Q: What is the target, and where is the site?

A: It is a cupin domain-containing protein from the FCB group of bacteria, possibly just one domain of it. The site is a patch of strands and loops that mixes hydrophobic side chains with polar, often acidic, ones.

Q: Here is the target: MLVKEARDVRPQPVHDEGAANVRMAVLIGPDEGAPNFVMRRIELDAQGHTPYHSHPWEHVVFVLEGLGVLRGEKGDLPLSPGDSAFVPPGEVHQFVAAEESPLTFLCTIPKR

And here is the starting binder, a nanobody: EVQLVESGGGLVQAGGSLRLSCVASGITSPMEQTAWYRQPPGNERDWVATIHDDASIYADSVKGRFTVSRDNAKNTLYLQMNSLEPEDTATYYCWDHQFKIWGQGTLVTVSS

The two are predicted to dock like this:
């Protein structure tokens, strides 16, 4: 078993089409020997956003800091520290930071 | 016992303004993460605005018309509603994330 300090994992810019001002750090995943899940820290600068998209796997999310929304086809759901969020497989979604606040969250996905 | 009490609702003509208050009592620490929700007649409760620390975020339907603010000395959350539309007719509730409680609601009716 292992314990890692999250601040020692440097986030990298996300260059995916439709992403803006997004960085990601893989905290626990295949390199740590995790066979089923990849836990990532996602960091959005103020006004930052992930792509507006869908995919065949889910997101399991826990909000660490900041303020934003989880945007879907039916509108926005608020995100603030301490919130958990679930995005089902195939559901259209986008994480969006507030205009005046960053948004940082843990995002766990299944290993693909 | 922690309680939230909303006030300031009433009948107002379209284009008008109204200021709602939500007073917290029985709290042992300041409100930190608080929000306004609304329930239109015969519909589900919808998120309106959230305030956390000095940052706020709004549902798209109210951006530019509504402003959330907080007075920690009075344990009071405010919602300033401008340019009201008939679609804003609803019972407005405050929610505190830390204490996990709802207020009883205050009715806002916007007539044409």
């Amino acid at each position: 078993m292992l314990v890692k300090e999250a601040r020692d994992v440097r986030p990298q810019p996300v260059h995916d089409e439709g992403a803006a001002n997004v960085r990601m750090a893989v905290l626990i995943g295949p390199d740590e020997g995790a066979p089923n899940f990849v836990m990532r820290r996602i960091e959005l600068d103020a006004q930052g956003h992930t792509p507006y998209h869908s995919h065949p796997w889910e997101h399991v999310v826990f909000v660490l800091e900041g303020l934003g929304v989880l945007r879907g086809e039916k509108g926005d759901l608020p995100l603030s520290p301490g919130d958990s969020a679930f995005v089902p497989p195939g559901e259209v979604h986008q994480f969006v930071a507030a205009e005046e606040s960053p948004l940082t969250f843990l995002c766990t996905i299944p290993k693909r | 016992e922690v309680q939230l009490v909303e006030s300031g609702g009433g009948l107002v003509q379209a284009g008008g303004s109204l200021r709602l208050s939500c007073v917290a009592s029985g709290i042992t620490s300041p409100m930190e993460q608080t929000a306004w929700y609304r329930q239109p007649p015969g519909n589900e409760r919808d998120w309106v605005a959230t305030i956390h620390d000095d940052a706020s975020i709004y549902a798209d339907s109210v951006k530019g018309r509504f402003t959330v603010s907080r007075d920690n000395a009075k344990n009071t959350l405010y919602l300033q509603m401008n340019s009201l539309e008939p679609e804003d007719t609803a019972t407005y509730y405050c929610w505190d994330h830390q204490f996990k409680i709802w207020g009883q609601g205050t009715l806002v009716t916007v007539s044409s």

Numbering each chain sequentially, with no antibody scheme, how do they meet?

A: All structures and binding changes here are computational predictions, unconfirmed by measurement. The binder's Ile57 and His52 in CDR2, and its framework Trp47, lie against a surface that includes target Leu67, Val69, Pro78 and Pro81. Its Gln33 in CDR1 and His97 in CDR3 hydrogen-bond to target Ser80 and Asp83, respectively. Each variant is compared with the parent sequence, meaning the best binder so far.

Q: What does the swap D54E do in CDR2?

A: Computed binding is essentially unchanged, so the parent sequence stays. The binder's Asp54 has no lasting contact, and the longer glutamate, with the same charge, only grazes target Glu100.

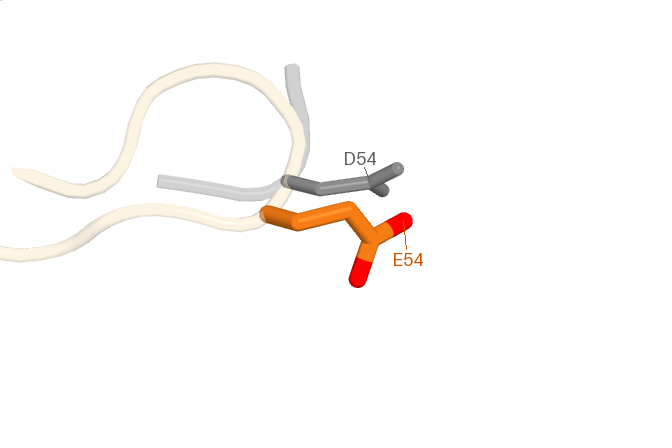
D54E, with no target residue near enough to draw; close-ups show the old side chain in gray, the new one in orange and target residues in blue. Throughout, dashed lines are the polar contacts of just the one model drawn; only those that persist from model to model count as bonds in the text.

Q: And S56P, in the same loop?

A: The modelled interface deteriorates sharply. The binder's Ser56 only brushes target Leu67 and Ala98, yet the variant cannot be placed reliably. Proline restricts the backbone and removes an amide hydrogen, so it may distort CDR2.

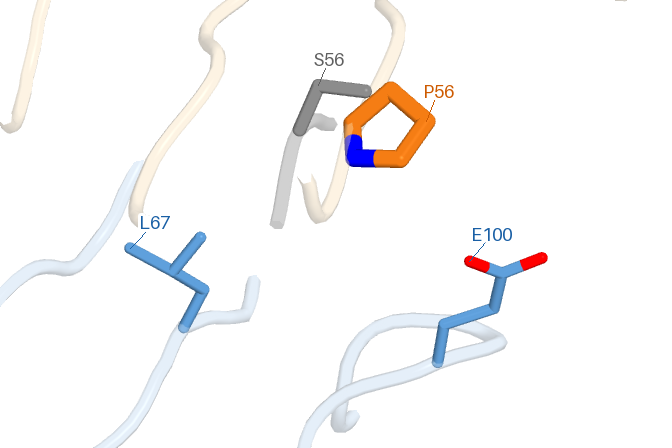
S56P beside target Leu67 and Glu100.

Q: What about I57P?

A: Computed binding goes down steeply. The binder's Ile57 rests against target Leu67, Gly68, Val69 and Ala98, and with proline no dependable arrangement emerges. The ring probably both alters the backbone and covers this hydrophobic patch poorly.

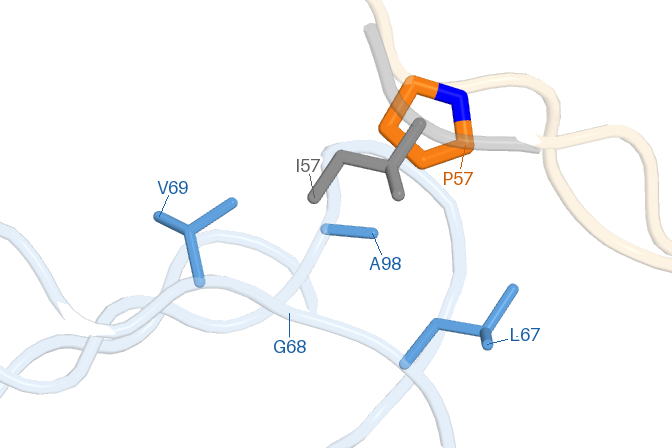
I57P with target Leu67, Gly68, Val69 and Ala98.

Q: How does D54T+A55W+I57K fare?

A: It is far less likely to bind, by the model, which finds no convincing fit. The binder's Asp54 has no steady partner, while its Ala55 skims target Leu67, Glu100 and Ser101. Tryptophan may crowd that edge, and lysine brings charge to the hydrophobic patch, but no swap can be singled out.

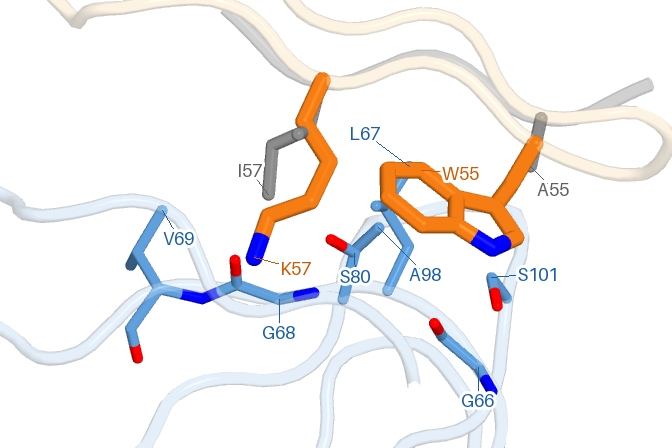
I57K and A55W overlaid on the parent sequence's pose, near target Leu67, Val69, Ala98 and Ser101.

Q: What happens with I57V?

A: The modelled interface improves, and this becomes the parent sequence. Valine keeps isoleucine's contacts with target Leu67, Gly68, Val69 and Ala98, and the binder's Trp47 now also meets target Asp76. Still branched and hydrophobic but a carbon smaller, valine may let the surfaces settle closer.

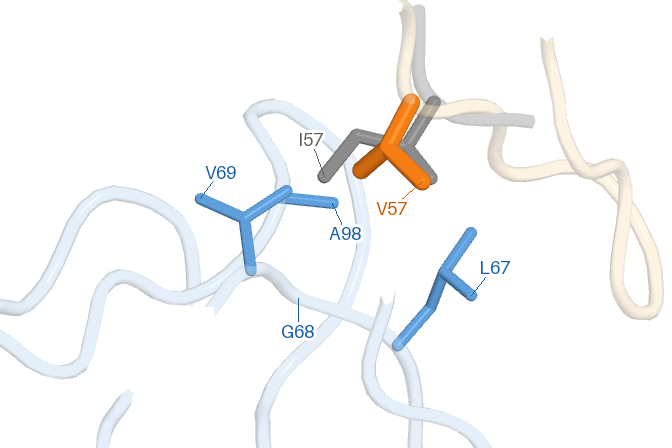
I57V among target Leu67, Gly68, Val69 and Ala98.

Q: From there, what does V57K do?

A: It is predicted to weaken binding greatly. Valine's hydrophobic contacts give way to a complex with no reliable placement. Here lysine is the only swap, which suggests that the patch around target Leu67 and Val69 accommodates a long, charged side chain poorly.

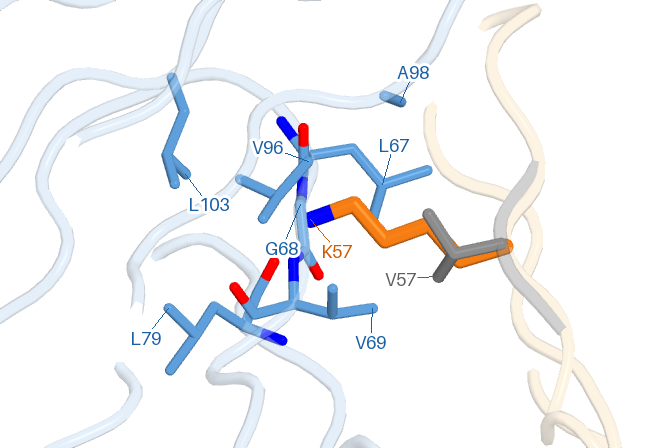
V57K superimposed on the parent sequence's pose, with target residues including Leu67, Val69, Leu79 and Ala98.

Q: And S56T next door?

A: Computed binding goes down. The binder's Ser56 lightly touches target Leu67, Ala98 and Glu100, whereas threonine misses Glu100. The binder also loses Gln33's hydrogen bond to target Ser80 and Val57's contact with target Val69, so the added branch may nudge the whole nanobody.

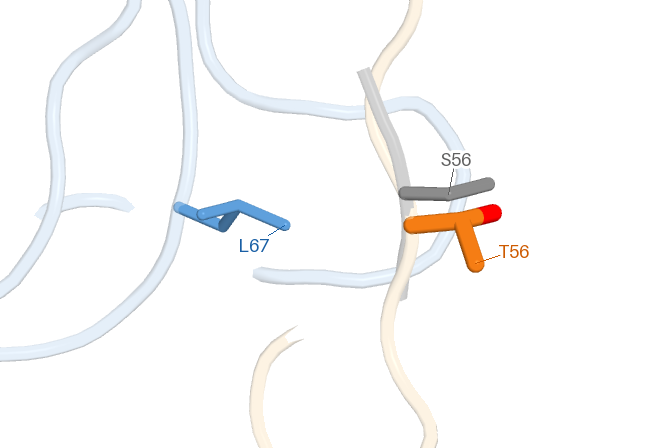
S56T next to target Leu67.

Q: What does H52Y do, earlier in CDR2?

A: It is predicted to strengthen binding, and it joins Val57 in the parent sequence. The binder's His52 lies against target Leu67 and Pro81. Tyrosine keeps those contacts, extends over target Gly66 and hydrogen-bonds to target Glu65. Its ring seems to suit the nonpolar surface while carrying a hydroxyl out to the acidic rim.

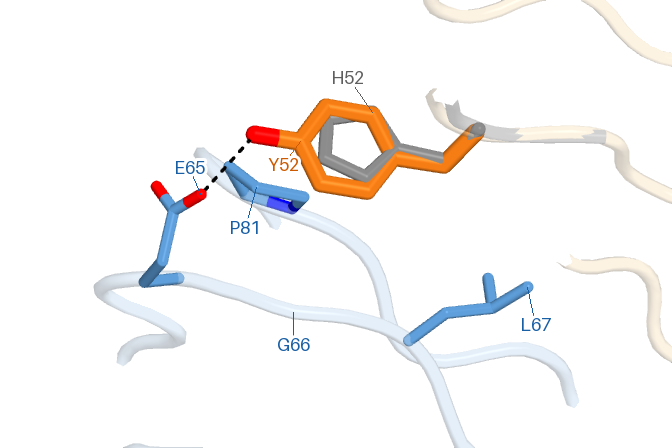
H52Y with target Glu65, Gly66, Leu67 and Pro81.

Q: What about Q33R+S56M+H97I, across all three CDRs?

A: The modelled interface deteriorates badly. The binder's Gln33 hydrogen-bonds to target Ser80 and the Pro81 backbone, while its His97 touches target Gly82 and bonds to Asp83. Neither replacement holds a steady contact, and methionine, like serine, only skims the surface. CDR2 also loses some packing, though its Tyr52 gains contact with target Ser80. The missing hydrogen bonds are a plausible cause, but the swaps are not separated.

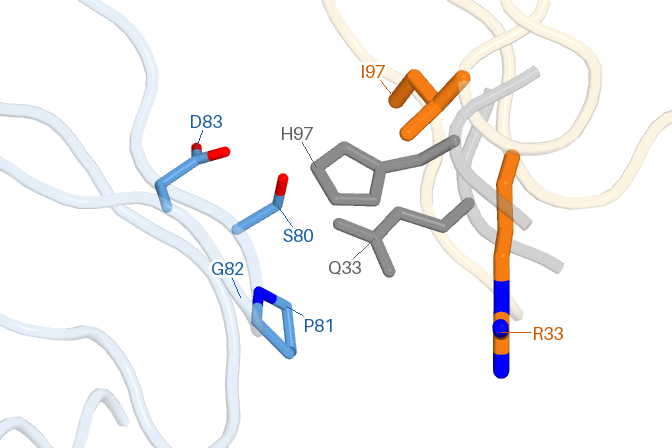
H97I and Q33R facing target Ser80, Pro81, Gly82 and Asp83.

Q: And Q33D alone?

A: The variant is much less likely to bind, by the model, and has no trustworthy placement. Aspartate is shorter than glutamine and lacks its amide donor, so it probably cannot reproduce the bonds to target Ser80 and Pro81. It also brings negative charge to an acidic site.

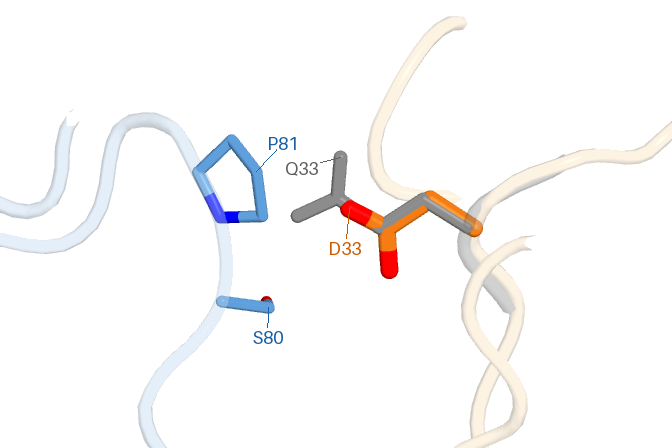
Q33D laid over the parent sequence's pose, beside target Ser80 and Pro81.

Q: Back in CDR2, how does D54W do?

A: Computed binding goes down a long way. The binder's Asp54 merely brushes target Glu100, but with tryptophan the complex is left uncertain. With so little contact to lose, the likelier problem is fitting a bulky ring there.

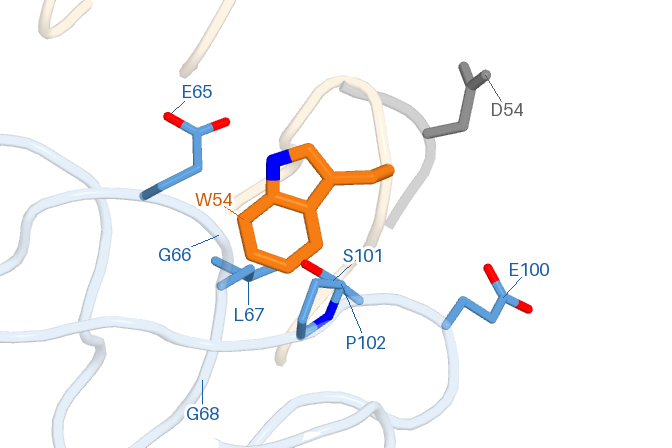
D54W overlaid on the parent sequence's pose, near target Glu65, Leu67, Glu100 and Pro102.

Q: And D54N?

A: The modelled interface is about as good as before, and the swap is not kept. Asparagine grazes target Glu100 as aspartate does, and the binder's Thr50 settles against target Leu67. The charge at this position apparently matters little.

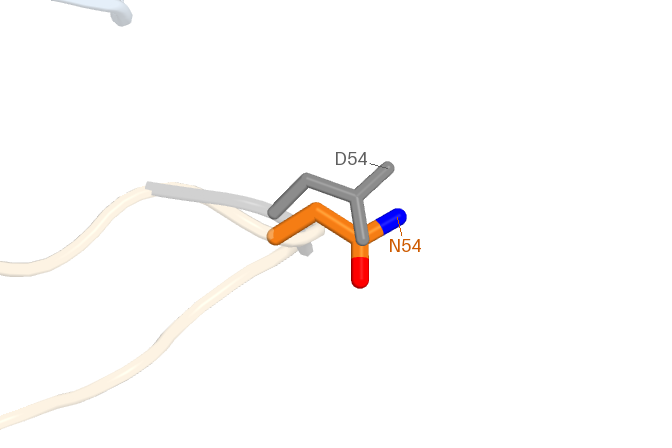
D54N, with no target residue close enough to show.

Q: What comes of T50D+A55L+S56G?

A: Together they are predicted to weaken binding severely, leaving no credible arrangement. In the parent sequence, Thr50 sits lightly by target Leu67 and Pro78, Ala55 rests on target Glu100, and Ser56 makes only glancing contact. Charge beside nonpolar residues, added bulk or a floppier loop could each contribute.

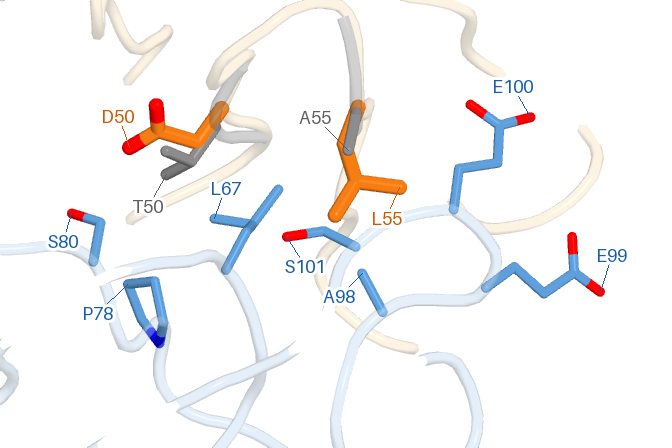
A55L and T50D superimposed on the parent sequence's pose, with target Leu67, Pro78, Glu100 and Ser101.

Q: What if V57I restores the original residue?

A: Computed binding goes down, so valine stays. Isoleucine touches the same target residues, but the binder loses Trp47's contact with target Asp76 and Ala55's with target Glu100. This again suggests that the extra carbon holds neighboring surfaces apart.

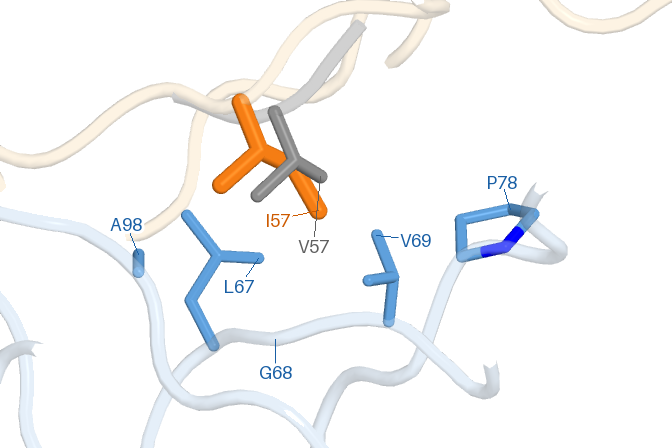
V57I amid target Leu67, Gly68, Val69, Pro78 and Ala98.

Q: How about T50I+Y52R+A55L?

A: The modelled interface deteriorates. The binder's Ile50 leans on target Pro78 and its Leu55 reaches target Ser101 as well as Glu100, but arginine lacks tyrosine's bond to target Glu65 and its contact with Gly66. The binder's Gln33 and Val57 lose contacts too, although its Trp47 gains a bond to the target's Asp76 backbone. The losses seem to outweigh the gains, with no single swap isolated.

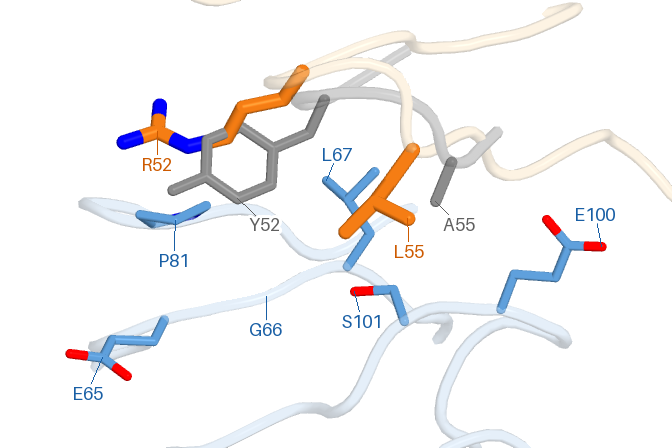
Y52R and A55L with target Glu65, Gly66, Leu67, Pro81, Glu100 and Ser101.

Q: What does T34N+H97K+K100R do, in CDR1 and CDR3?

A: Computed binding goes up, and all three swaps enter the parent sequence. Where histidine touches target Gly82 and hydrogen-bonds to Asp83, the binder's Lys97 forms a salt bridge with Asp83 and hydrogen-bonds to target Ser80 and the backbone of Ser80 and Pro81. Its flexible, positive side chain suits this cluster of oxygens. Elsewhere, the binder's Thr50 gains contact with target Leu67, and its Gln33 loses packing against target Ser80. Binder positions 34 and 100 have no steady contact before or after, so lysine is the likeliest contributor, though it is never tested alone.

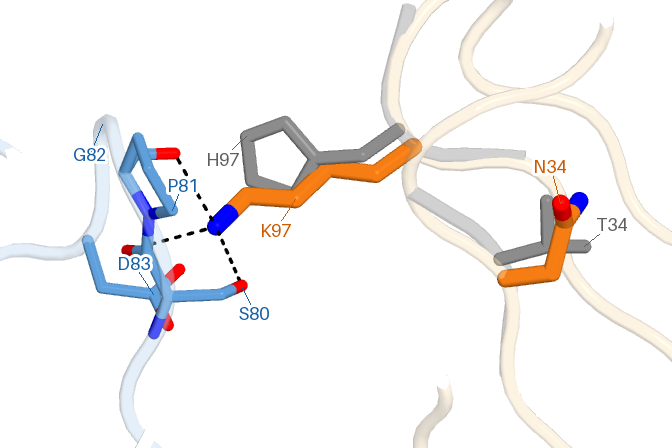
H97K and T34N, shown with target Ser80, Pro81, Gly82 and Asp83.

Q: And V57A?

A: It is far less likely to bind, by the model. Of valine's partners, alanine keeps target Leu67 but loses Gly68, Val69 and Ala98, and the binder's framework Lys63 loses a salt bridge with target Asp76. A methyl group appears too small to cover the patch.

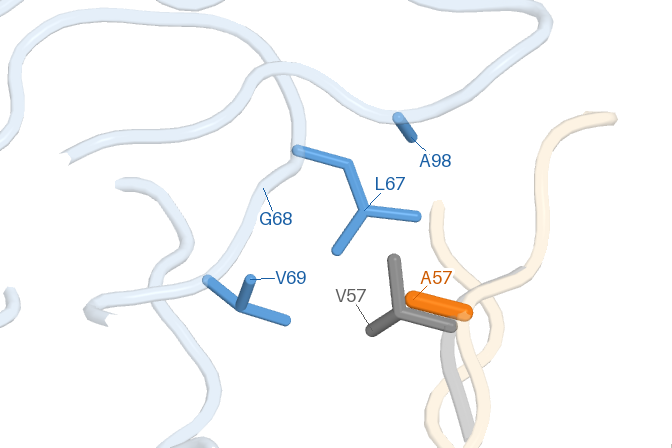
V57A with target Leu67, Gly68, Val69 and Ala98.

Q: Which design is best overall?

A: The one carrying T34N+H52Y+I57V+H97K+K100R. Its computed binding is far above that of the start, and its interface is predicted with moderate confidence.

Its sequence is: EVQLVESGGGLVQAGGSLRLSCVASGITSPMEQNAWYRQPPGNERDWVATIYDDASVYADSVKGRFTVSRDNAKNTLYLQMNSLEPEDTATYYCWDKQFRIWGQGTLVTVSS

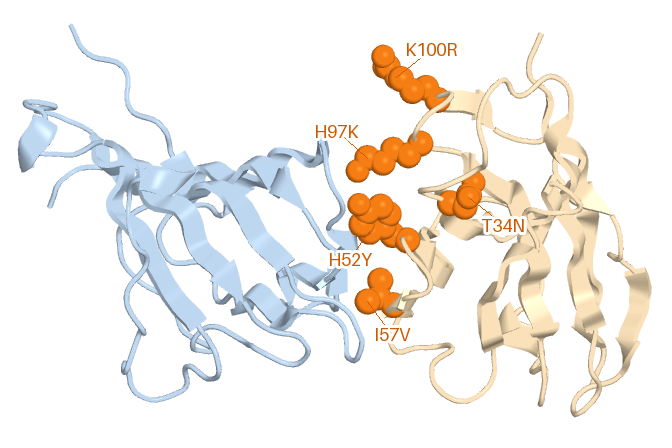
The whole final complex, with the target in pale blue, the binder in pale orange and side chains that differ from the start as orange spheres.

Q: So what does this target want from a binder?

A: The predictions favor a closely fitted hydrophobic center with polar anchors around it. At binder position 57, valine best suits target Leu67, Gly68, Val69 and Ala98. Isoleucine does less well, and alanine, proline and lysine do far worse. At binder position 52 they favor tyrosine, which covers target Leu67 and Pro81 while bonding to Glu65.

On the polar side, they favor a glutamine at binder position 33 for target Ser80 and, with less direct evidence, a lysine at 97 for target Asp83 and the nearby backbone. The binder's Trp47, which is never varied, supplies aromatic packing against target Val69, Asp76 and Pro78.

They disfavor aspartate at binder position 33, proline or threonine in place of Ser56, and tryptophan at 54, where aspartate, glutamate and asparagine fare alike. Positions 54 and 56 hardly touch the target, yet the predictions still favor modest polar side chains there, probably because these leave CDR2 free to sit snugly on the hydrophobic patch.